Side-chain substitutions in a minibinder against Trichoplax Abitram

The target was Protein Abitram from Trichoplax: MQRYLQFVDRYFTPLYQLNVKGKALEDHLILQHSNRICIVAVAPSHAMFQCRRKITNVDFQVTSKLNRLDNKVSGKRKRGAQMVNETSPLCHITCDDGSKYTISSCVKGKLIEINELLIENPDLLAEKPCTEGFIAVILPRKVNRDKNGDDPILGDGFLSKESYCKAIADRVSD

The starting minibinder was: SVEELFDKLHDQAPDKIDLIFQLYVLYGRYKENPEKASKIINFLKSQIENGVSEEALIKFIKEMR

All structures and binding changes described here are computational predictions rather than experimental observations.

Trial 1. The substitutions E3→L and D11→F in the binder's first helix decreased predicted affinity. E3 had touched target Q6, hydrogen-bonded to the backbone of target F7 and formed a salt bridge with target R10, while D11 only grazed target Y11. The variant could not be placed reliably, but leucine's side chain cannot make either polar interaction. The starting design remained the baseline.

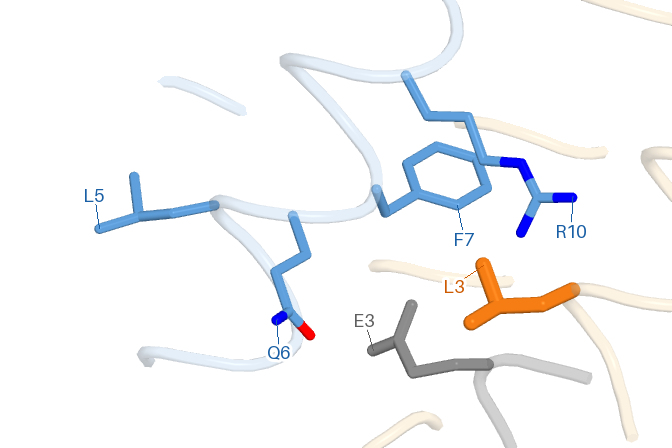
E3→L beside target Q6, F7 and R10, with the old side chain gray, the new one orange and target residues blue. These views use one predicted model apiece and draw its polar contacts as dashes; the text goes by what most predictions agree on, which may be fewer bonds.

Trial 2. Combining F6→E with E55→K was expected to hurt binding. Binder F6 had rested against target F7, whereas E55, in the fourth helix, had no consistent contact. No dependable pose emerged. Replacing an aromatic ring with a carboxylate beside a nonpolar target side chain was a plausible cause.

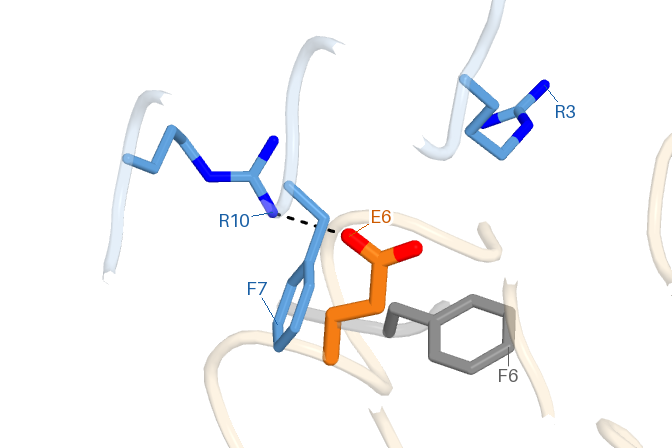
F6→E with target R3, F7 and R10.

Trial 3. With H10→L and P14→Y, predicted affinity decreased. Binder H10 had lain against target F7 and Y11 and hydrogen-bonded to target H33; P14, in the following loop, lightly brushed target H33 and N35. The new arrangement was uncertain. Leucine lacks histidine's ring and polar nitrogens, and removing proline may also have loosened the loop.

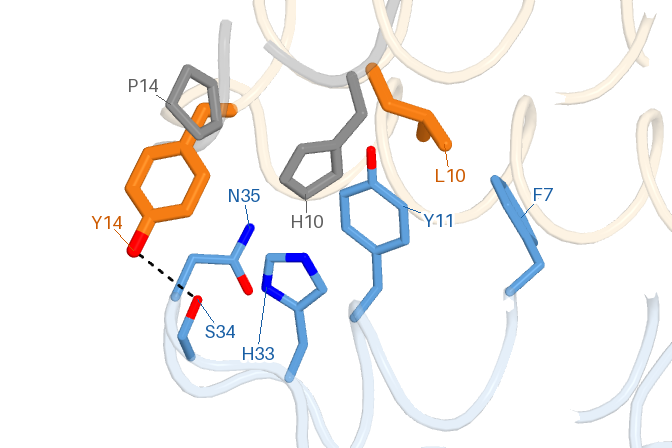
H10→L and P14→Y with target F7, Y11, H33 and N35.

Trial 4. The second-helix substitutions I17→F and Y24→L were expected to reduce affinity. I17 had contacted target I37 and L139. Y24 had nestled among target V8, F12, L31, I39, T131 and F134, hydrogen-bonding to the backbone of C130 and T131. The variant had no trustworthy pose, but leucine would lose tyrosine's reach and hydroxyl, and phenylalanine might crowd position 17.

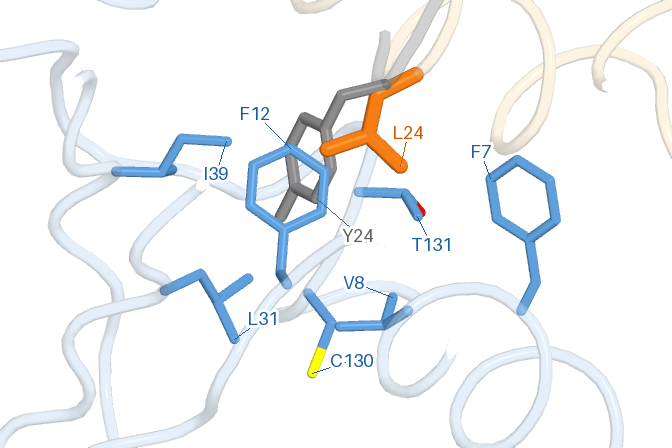
Y24→L among target V8, F12, L31, I39, C130 and T131.

Trial 5. Predicted affinity fell sharply with F6→H and Y24→E. Both substitutions made nonpolar contact surfaces more polar, and the binder's placement became unreliable. Position 6 had faced target F7, while a glutamate occupying the site of binder Y24 would bring charge among target V8, F12, L31 and I39, probably at a high cost in lost hydration.

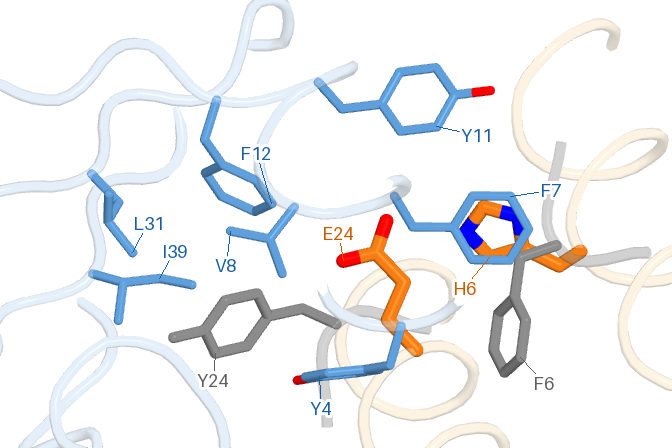
Y24→E and F6→H with target F7, V8, F12, L31 and I39.

Trial 6. H10→N together with Y24→F was expected to hurt binding. Again, no pose was well supported. Phenylalanine retained the ring but lacked the hydroxyl available to bond with the target backbone at C130 and T131. Asparagine offered less surface than histidine to target F7 and Y11. Either loss could have mattered.

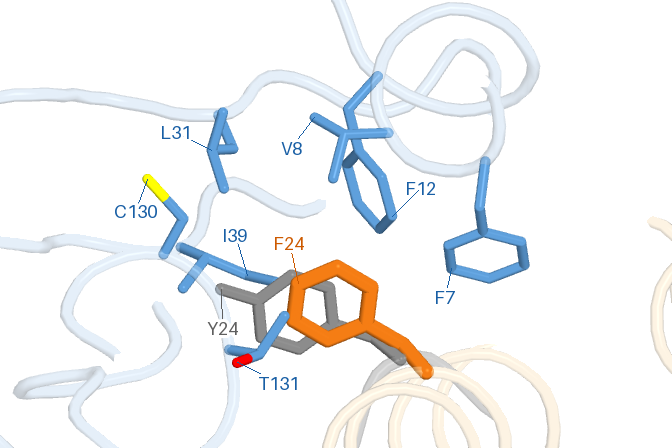
Y24→F with target V8, F12, C130 and T131.

Trial 7. D18→Q and N33→D greatly increased predicted affinity, and this design became the baseline. In the second helix, D18 had formed a salt bridge with target K78; Q18 hydrogen-bonded to that lysine and also reached target I112. The longer, neutral side chain may have suited this mixed polar and nonpolar site. Binder position 33, in a loop, had no persistent contact before or after. The pose also shifted: binder I17 gained target F7 and F12, and H10 settled against target H33, while binder I20, F21 and L23 lost target H33, E113 and F7, respectively. The gain could not be assigned to either substitution alone.

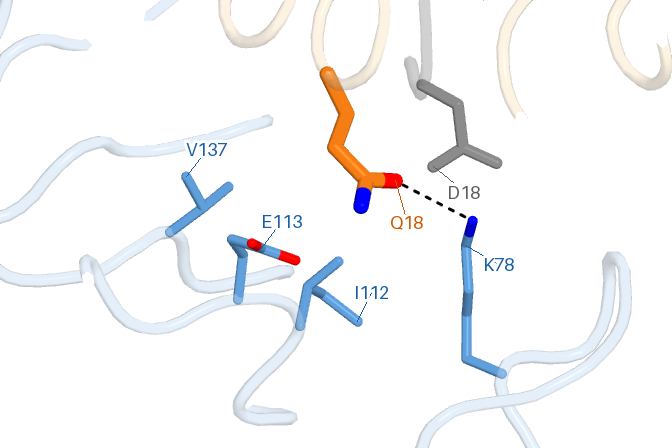
D18→Q with target K78, I112, E113 and V137.

Trial 8. D7→F with H10→N was expected to reduce affinity severely. The binder's new phenylalanine touched target R10 and Y11 but gave up aspartate's salt bridge to the former and hydrogen bond to the latter. Binder N10 kept the hydrogen bond to target H33 and contact with Y11, yet no longer lay against F7 or H33. Binder E3 also lost its salt bridge, so leaving target R10 without these acidic partners probably contributed.

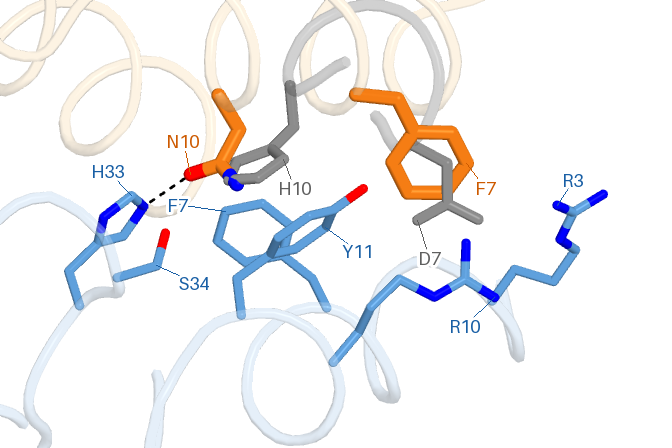
D7→F and H10→N with target F7, R10, Y11 and H33.

Trial 9. Predicted affinity increased with K16→L and G28→Q, and both were carried into the baseline. Loop position 16 stayed without a steady target partner. G28, in the second helix, had scarcely reached target K128 and E132, whereas Q28 rested against E132. Binder V25 gained target T131, although H10 lost target F7. Glutamine may have helped by adding polar contact surface and by favoring a helix more than glycine does.

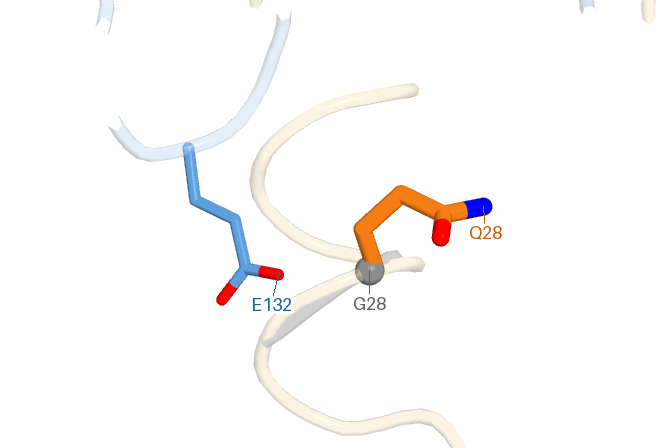
G28→Q beside target E132.

Trial 10. Q22→Y and E54→Q left predicted affinity essentially unchanged, so the baseline was kept. Binder Q22 had touched target E113; Y22 instead met target F134 and hydrogen-bonded to the backbone of E116. Position 54 lost a marginal contact with target K78. Binder F21, L26 and R29 gained target F12, L117 and N121, respectively, but Y24 and V25 lost target T131. Gains and losses apparently balanced.

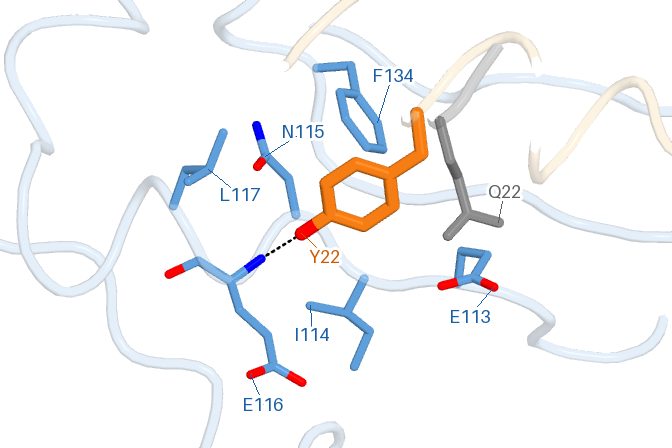
Q22→Y with target E113, E116, L117 and F134.

Trial 11. D7→E and R29→H were expected to enhance affinity, and they entered the baseline. Binder E7 kept the salt bridge with target R10 and lay along both R10 and Y11, though the hydrogen bond to Y11 disappeared. H29 preserved arginine's contacts with target L117 and E132 and added a hydrogen bond to E132. Binder E3, H10 and F21 gained target Q6, F7 and F12, respectively, while E3 lost its R10 salt bridge and Y24 lost target T131. Glutamate's extra length and histidine's hydrogen bond were both plausible contributors.

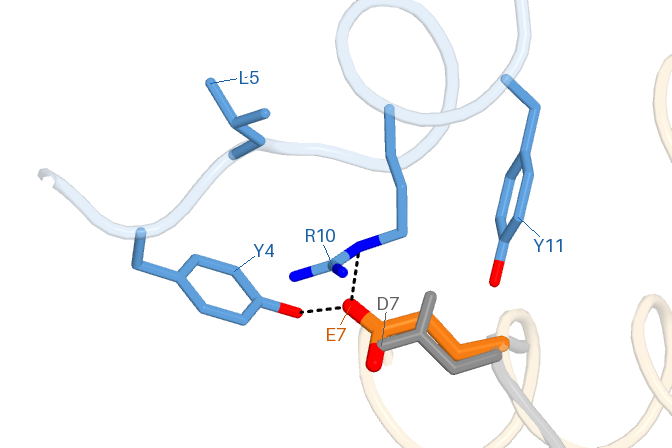
D7→E with target R10 and Y11.

Trial 12. F21→L and V25→M produced a large decrease in predicted affinity. In the second helix, F21 had sat among target V8, F12, I39 and F134, with V25 against target T131, E132 and F134. The variant's position could not be established. Leucine may have underfilled the aromatic site, and methionine may have been too long for valine's place.

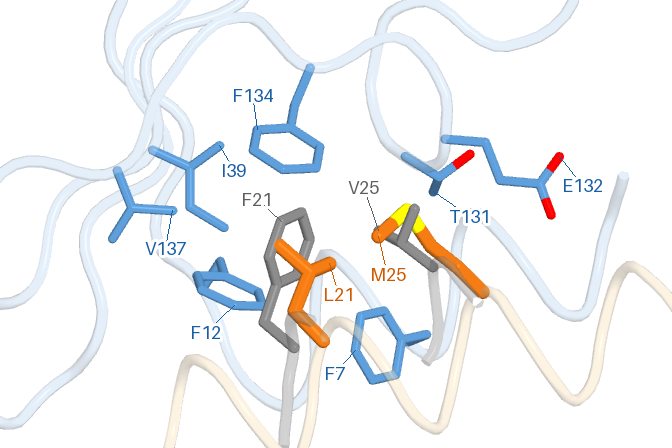
F21→L and V25→M with target F12, I39, T131, E132 and F134.

Trial 13. F6→L with F21→M was expected to hurt binding badly. Binder L6 still touched target F7. M21 kept target V8 and I39 and reached T131, but lost the aromatic F12 and F134. Binder E3 lost its Q6 contact and backbone hydrogen bond, and H10 lost target F7; a new salt bridge from binder R65 to target E116 did not compensate. Hydrophobicity without a ring seemed insufficient at one or both positions.

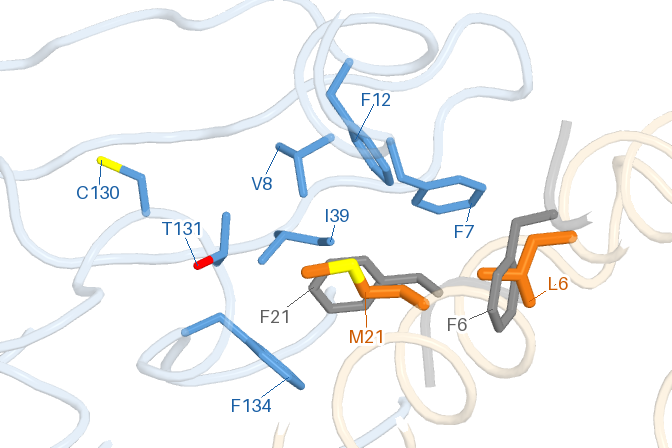
F21→M and F6→L with target F7, V8, F12, I39, T131 and F134.

Trial 14. Predicted affinity decreased after F6→T and E7→D. Binder T6 maintained contact with target F7, though with a smaller side chain. D7 kept the R10 salt bridge and recovered the hydrogen bond to target Y11, but no longer lay along either residue. Binder E3 regained its salt bridge and F21 reached target F7, while E3, H10 and F21 lost target Q6, F7 and V8, respectively. The restored polar bonds apparently did not offset the poorer packing.

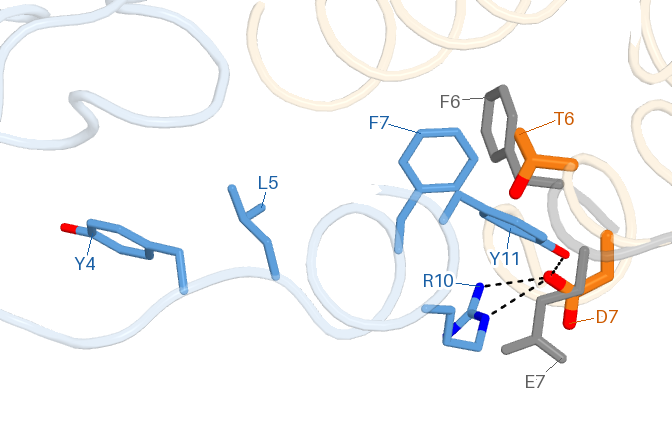
E7→D and F6→T with target F7, R10 and Y11.

Trial 15. The pair F21→N and V25→T was expected to reduce affinity greatly. No credible pose was obtained. Asparagine put a small polar group where the binder's ring had met target V8, F12, I39 and F134, and threonine added a hydroxyl at position 25. As with leucine and methionine at position 21, loss of the ring was a likely factor.

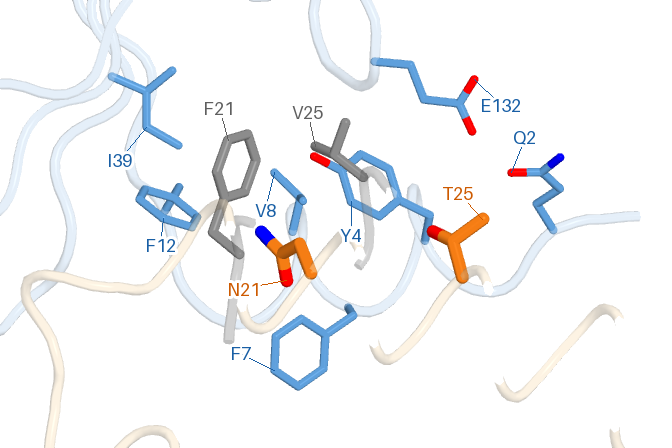
F21→N and V25→T with target V8, F12, I39 and E132.

Trial 16. E3→M and P14→L decreased predicted affinity. Binder M3 touched target Q6 and F7 but lacked glutamate's hydrogen bond to the F7 backbone. L14 kept proline's backbone hydrogen bond to target N35 and added contact with target H33, while binder Y24 lost target V8. The new nonpolar contacts may not have repaid the lost bond or the loop's reduced rigidity.

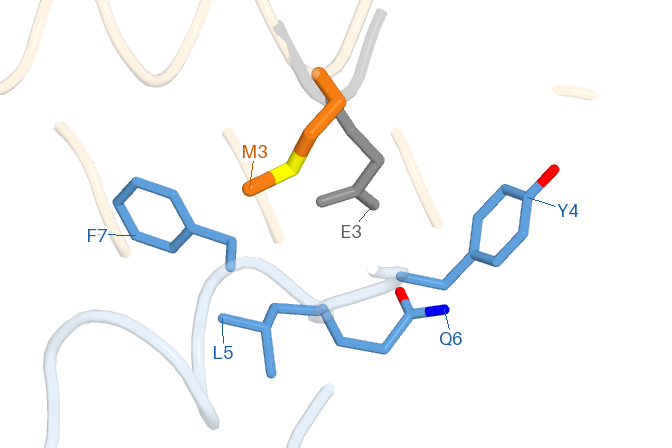
E3→M with target Q6 and F7.

Trial 17. A steep drop in predicted affinity followed E3→K and Q28→M. Binder K3 still touched target Q6, but lost the backbone hydrogen bond and placed a positive charge near target R10, suggesting repulsion. M28 stayed against target E132, yet binder H29 lost its hydrogen bond to that residue and V25 lost target T131.

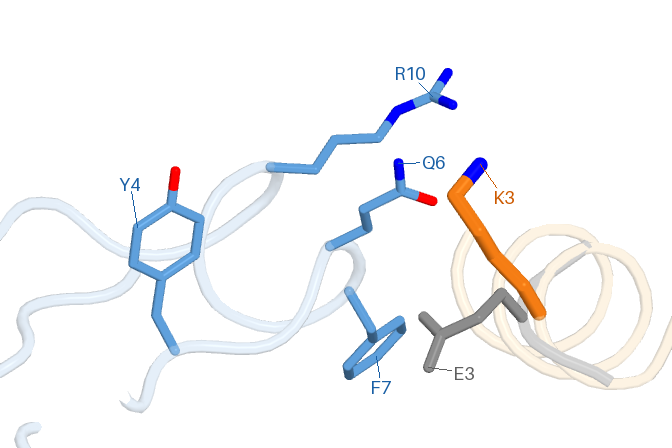
E3→K with target Q6, F7 and R10.

The best design was the baseline from trial 11. It carried D7→E, K16→L, D18→Q, G28→Q, R29→H and N33→D, and had a confidently modelled interface and much higher predicted affinity than the start.

Its sequence was: SVEELFEKLHDQAPDLIQLIFQLYVLYQHYKEDPEKASKIINFLKSQIENGVSEEALIKFIKEMR

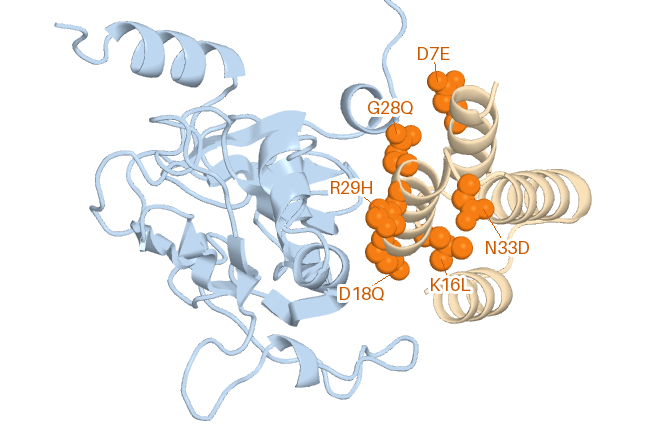
The final complex, with the target pale blue, the binder pale orange and side chains that differ from the start as orange spheres.

Because substitutions came in pairs, the preferences at individual positions remain inferences. The predictions favor a nonpolar center on the binder's second helix: F21 against target V8, F12, I39 and F134, Y24 against target F7 and V8, I17 near target F7, F12 and I37, and a compact V25 beside target F134. On the first helix they favor F6 against target F7 and H10 bonding to target H33, followed by proline at loop position 14.

Around this center, the predictions favor polar side chains that also provide contact surface: binder E3 at the target F7 backbone, E7 at target R10, Q18 by target I37 and I112, and Q28 and H29 at target E132. The contacts do not explain any role for binder L16 or D33. Designs fared worse when they gave up the aromatic residues at binder positions 6, 10, 21 or 24, made the nonpolar center polar, or replaced the acidic side chains near target R10 with hydrophobic or positive ones.